# Minibinder replacements against peptide-methionine (R)-S-oxide reductase

The binder covers a surface of peptide-methionine (R)-S-oxide reductase built mostly from loops, with contributions from strands and helices. The binder itself is a 65-residue miniprotein.

Target sequence: MMRRDFLSRTAAAFGLAGAGGTAAHAASGSYPVTRTEAEWREMLTDAEFRVMREEGTERAYTSPLHDLKTEGTYLCRGCDQELYSSEDKFDSGTGWPSFTQPVADSAVGTKPDRSLFMVRTEVHCSRCGSHLGHIFEDGPEPTGLRHCINGVSLTFREA

Starting binder sequence: GFHFKDKKFSELPPEMREIYIKHIADIVSDEELENMKKDIFFALLDDLPKEIKEKIDRDLEKLEQ

All structures here, and all judgments of whether a replacement helps, harms or preserves binding, are computed rather than measured. Each mutant is made from and compared with the parent sequence, meaning the best design so far. The starting design has no reliable placement on the target.

## D47Y

Against the parent sequence, the D47Y mutant loses on predicted affinity. A bulky phenol replaces a short acid in helix 3. Neither version docks convincingly, so contacts cannot explain the loss.

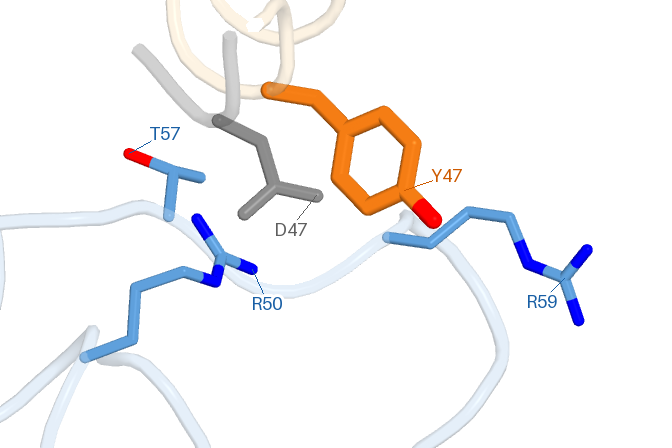
D47Y, with the old side chain in gray, the new one in orange, and target Arg50, Thr57 and Arg59 in blue. Here and below, any dashes link polar atoms that lie close in one sampled model; the description keeps to bonds found in a majority of the models.

## D47E

After D47E, the modelled affinity for the target is lower. Glutamate keeps the charge and reaches one methylene farther, but the binder's placement remains unresolved.

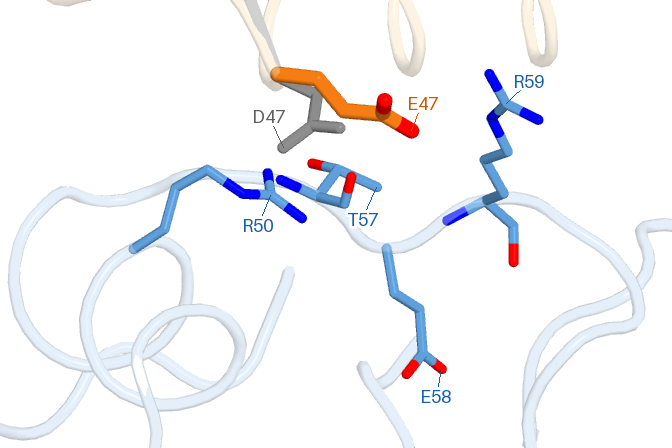
D47E with target Arg50, Thr57, Glu58 and Arg59.

## D46Q

The computed verdict on D46Q is that it destabilizes binding. This neighboring helix 3 position trades its acid for a longer, neutral amide. There is no dependable pose on either side to interpret.

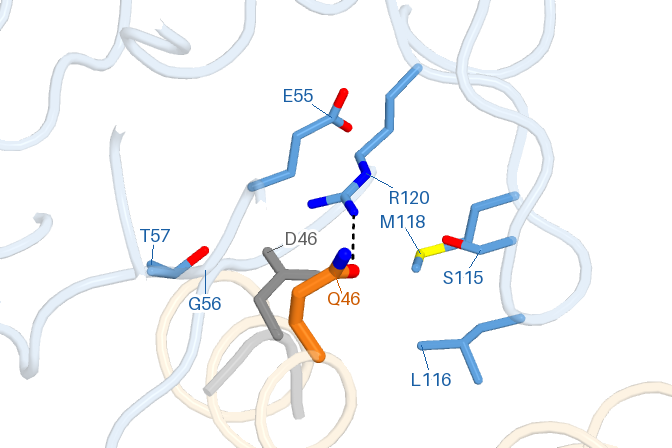
D46Q with target residues including Thr57, Leu116 and Arg120.

## F4S

If F4S is tested, it should come out about level with the parent sequence, which is retained. The N-terminal loop gives up an aromatic ring for a small hydroxyl side chain, and docking stays uncertain.

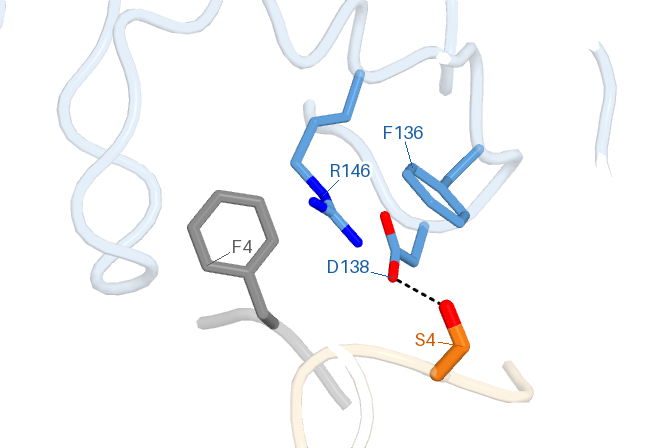
F4S with target Phe136, Asp138 and Arg146, the old binder overlaid on the new pose.

## D47N

Against the parent sequence, the D47N mutant wins on predicted affinity. The binder now has a defined pose, in which Asn47 hydrogen-bonds to target Arg50 and the backbone of target Thr57. An aspartate-sized amide that both donates and accepts hydrogen bonds may fit where glutamate and tyrosine do not. D47N is carried forward.

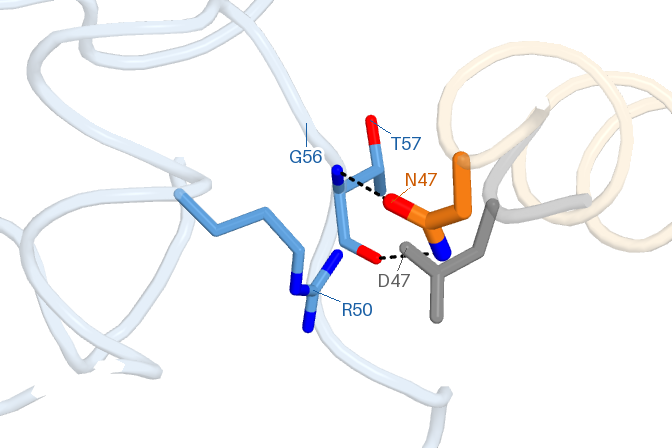
D47N with target Arg50, Gly56 and Thr57.

## K53L

After K53L, the expected affinity is much lower. Lys53 in helix 4 rests against target Leu116, whereas the mutant has no reliable pose. Leucine looks a natural partner for leucine, but lysine's flexible stem and water-friendly tip may suit this spot better.

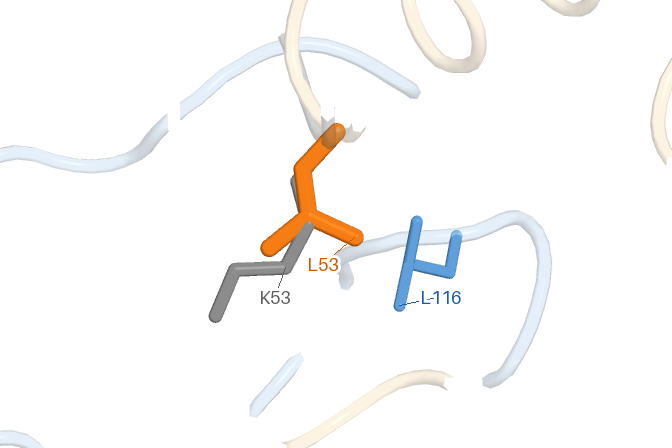
K53L with target Leu116, the mutant overlaid on the earlier pose.

## E31I

E31I is computed to destabilize binding. Neither glutamate nor isoleucine holds a lasting target contact from this helix 2 position, although the pose shifts. The contacts leave the loss unexplained.

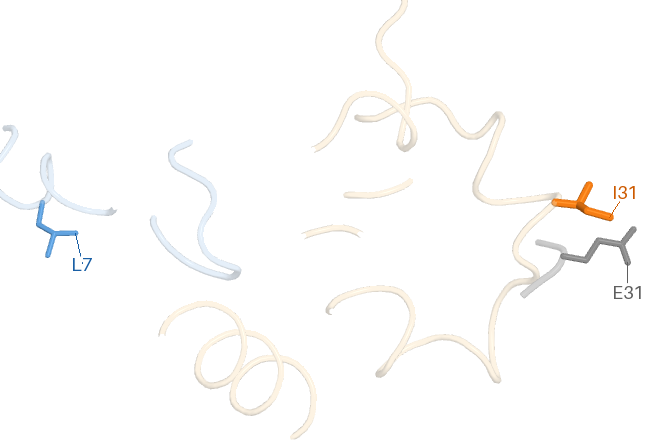
E31I with target Leu7.

## K37Y

If K37Y is tested, it should come out far behind the parent sequence. Lys37, in a binder loop, only grazes target Gly93, yet with tyrosine the binder loses its defined placement. So slight a contact hardly accounts for that.

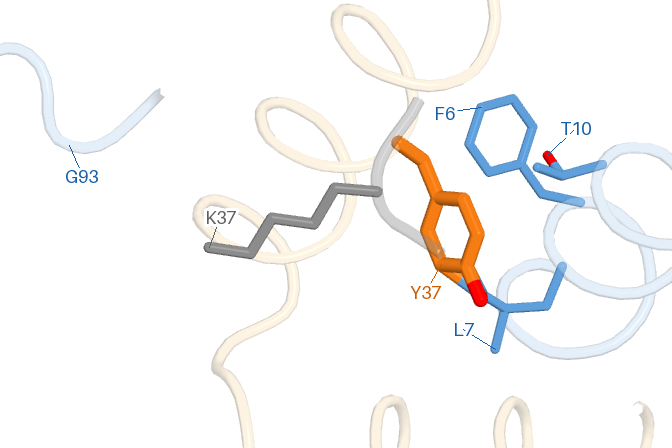
K37Y with target Phe6, Leu7, Thr10 and Gly93.

## K37M

Against the parent sequence, the K37M mutant loses heavily on predicted affinity. Methionine roughly preserves lysine's shape near target Gly93, but docking again becomes uncertain. Both replacements here remove a positive charge, which suggests that the charge matters.

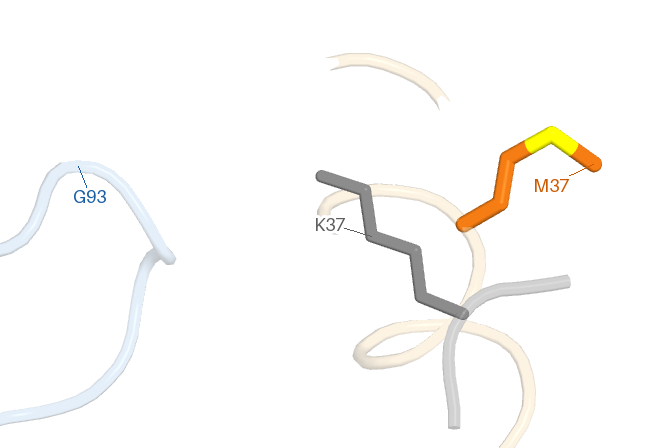
K37M with target Gly93.

## I56P

After I56P, the modelled affinity is lower. Ile56 in helix 4 lies against target Leu116, while proline makes no persistent contact and the binder sits differently. Proline lacks a backbone NH, so it probably disturbs the helix as well.

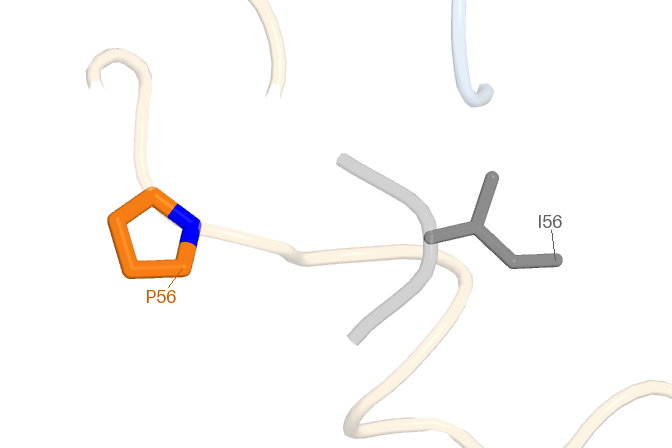
I56P, the old binder overlaid on the new pose, with no target residue near enough to draw.

## F4Y

The prediction for F4Y is strongly destabilized binding. Binder Phe4 shares a backbone hydrogen bond with target Ser92 and nestles against Ser92, Thr94, Asp138 and Arg146. With tyrosine, no trustworthy pose remains. The added hydroxyl may be hard to accommodate, whereas the smaller serine is tolerated in the earlier, undocked background.

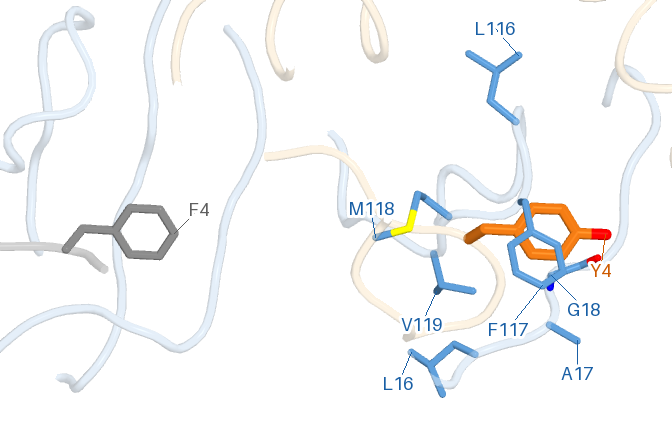
F4Y with target residues including Phe117, Met118 and Val119, the mutant overlaid on the earlier pose.

## E11L

If E11L is tested, it should come out behind the parent sequence. Glu11 occupies a binder loop with no regular target partner, and the hydrophobic replacement leaves the pose uncertain. No direct contact explains this.

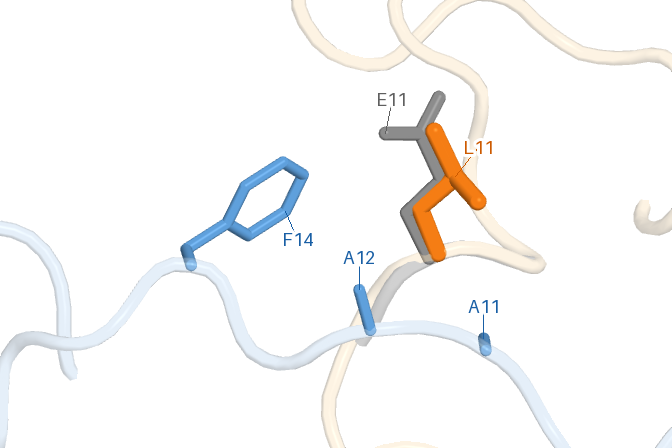
E11L with target Ala11, Ala12 and Phe14, the mutant overlaid on the earlier pose.

## D46H

Against the parent sequence, the D46H mutant loses by a wide margin on predicted affinity. Binder Asp46 touches and hydrogen-bonds to target Thr57 and forms a salt bridge with target Arg120. The histidine mutant cannot be placed reliably. Together with D46Q, this suggests a need for negative charge here.

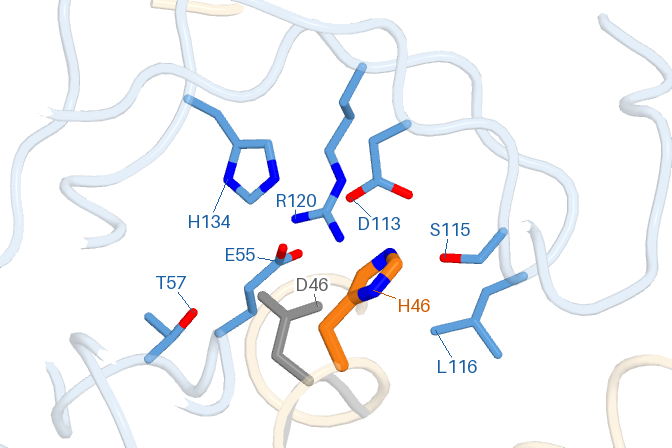
D46H with target residues including Thr57, Arg120 and His134, the mutant overlaid on the earlier pose.

## L60F

After L60F, the computed affinity is higher. Leu60 in helix 4 contacts target Leu116 and Phe117, while Phe60 meets only Phe117. The pose shifts, bringing binder Phe42 against target Arg120 and binder Leu45 against target Met118. The gain may come from aromatic pairing, the new seating or both. L60F is carried forward.

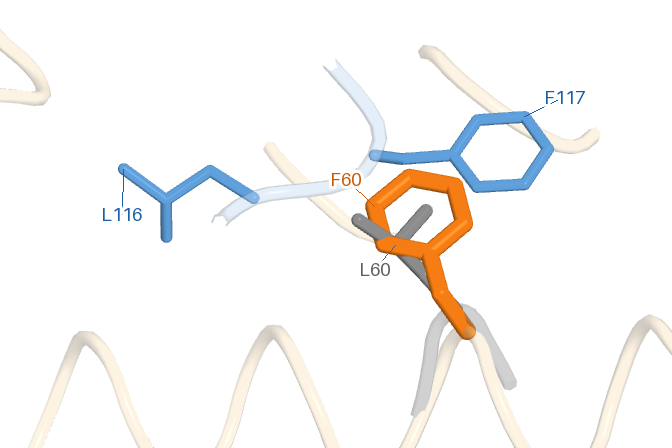
L60F with target Leu116 and Phe117, the old binder overlaid on the new pose.

## I40E

I40E is modelled as destabilizing for binding. Ile40 in helix 3 presses against target Trp96, but glutamate only brushes it and the pose shifts. The indole ring probably prefers a hydrocarbon neighbor to a carboxylate.

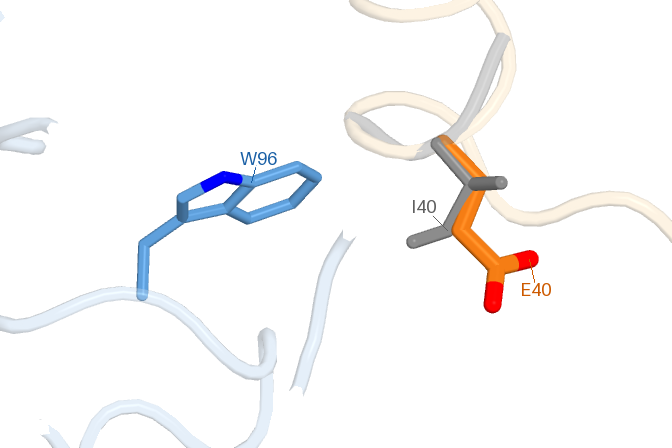
I40E with target Trp96, the old binder overlaid on the new pose.

## N47T

If N47T is tested, it should trail the parent sequence. Threonine touches target Thr57 but lacks asparagine's hydrogen bond to its backbone, perhaps for want of reach. In the shifted pose, binder Asp46 gains a backbone hydrogen bond with Thr57, while binder Ala43 and Leu45 lose contact with target Thr57 and Met118, respectively.

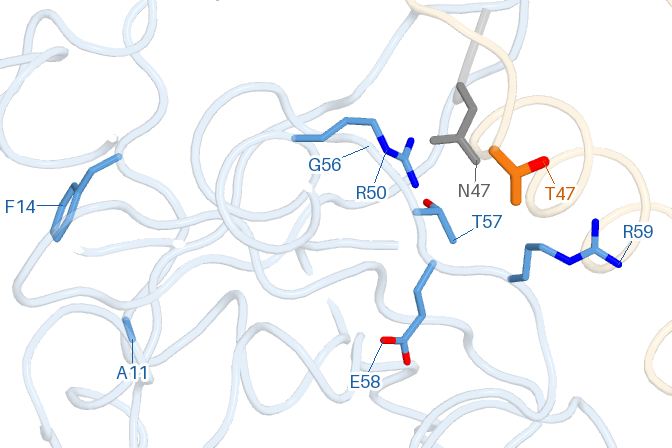
N47T with target residues including Arg50, Gly56 and Thr57.

## A43T

Against the parent sequence, the A43T mutant loses badly on predicted affinity. Ala43 in helix 3 tucks against target Thr57 and Trp96, and with threonine the pose is no longer defined. The space probably has little room for a branched side chain.

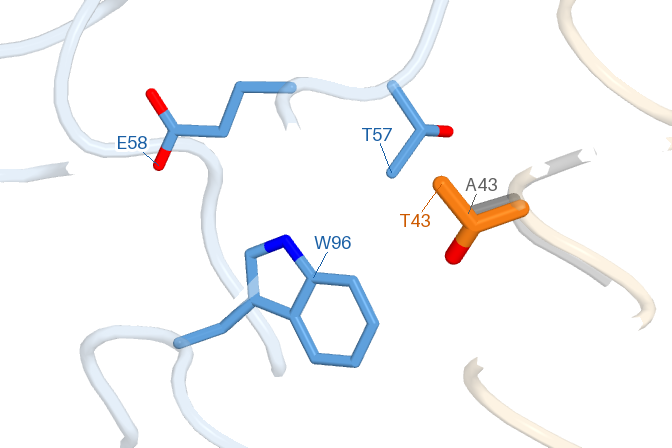
A43T with target Thr57, Glu58 and Trp96.

## F2Y

After F2Y, the expected affinity is much higher. Phe2, in the binder's N-terminal loop, has no sustained target contact. In a shifted pose, Tyr2 lies against target Phe117 and forms backbone-to-backbone hydrogen bonds with target Phe117 and Val119, while binder His3 also meets Val119. These bonds do not use the new hydroxyl, so it may act indirectly by favoring this loop arrangement. F2Y is carried forward.

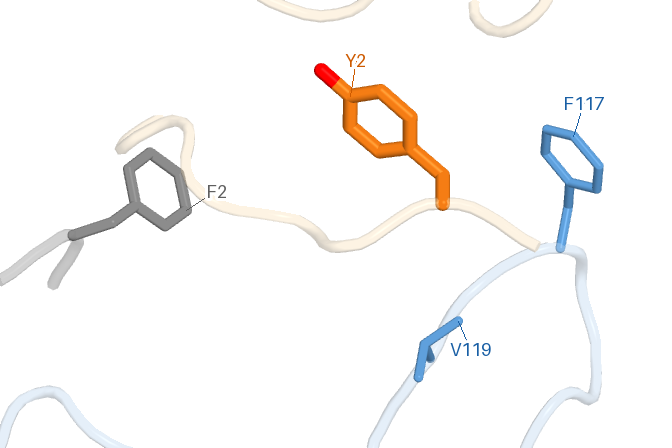
F2Y with target Phe117 and Val119, the old binder overlaid on the new pose.

## D57E

The computed verdict on D57E is that it stabilizes binding. Glu57 in helix 4 keeps aspartate's hydrogen bond to the backbone of target Leu116 and also leans against that residue, plausibly thanks to its extra methylene. Binder Leu12 and Tyr20 gain contact with target Met118 as binder Leu45 loses it. D57E is carried forward.

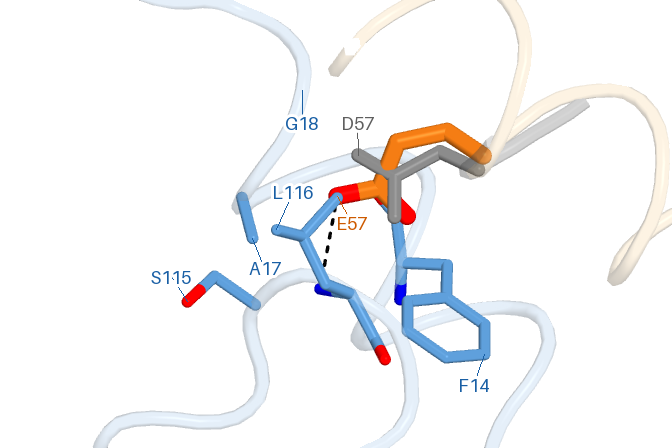
D57E with target residues including Ser115 and Leu116, the old binder overlaid on the new pose.

## F2Y/D47N/D57E/L60F

The best design overall carries F2Y/D47N/D57E/L60F. It has a confidently modelled interface and is predicted to bind far better than the starting design.

Final binder sequence: GYHFKDKKFSELPPEMREIYIKHIADIVSDEELENMKKDIFFALLDNLPKEIKEKIERDFEKLEQ

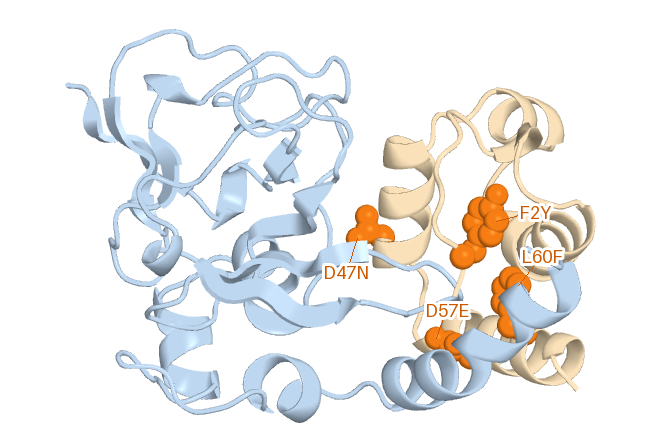
The whole final complex, with the target pale blue, the binder pale orange and side chains that differ from the start as orange spheres.

## What this target wants from a binder

The predictions favor surrounding the target's hydrophobic loop from Leu116 to Val119. Binder Tyr2 pairs with its backbone, aromatic Phe60 meets target Phe117, and binder Lys53, Ile56 and Glu57 offer aliphatic surface to target Leu116. Binder Phe4, Leu12, Met16, Tyr20 and Phe42 gather around target Met118, though most of these positions are untested.

Along helix 3, they favor a hydrophobic residue at 40 and a small one at 43 against target Trp96, an acid at 46 for target Arg120, and asparagine at 47 for target Arg50 and Thr57. Binder Lys38 and Asp39 add untested salt bridges to target Asp138 and Arg146, respectively.

The predictions disfavor an acid at binder position 40, added bulk at 43, loss of the acid at 46, proline at 56 and, in the pose where it is tried, tyrosine at 4. They also disfavor hydrophobic replacements of the binder's charged Glu11, Glu31, Lys37 and Lys53, even where these make little or no contact with the target.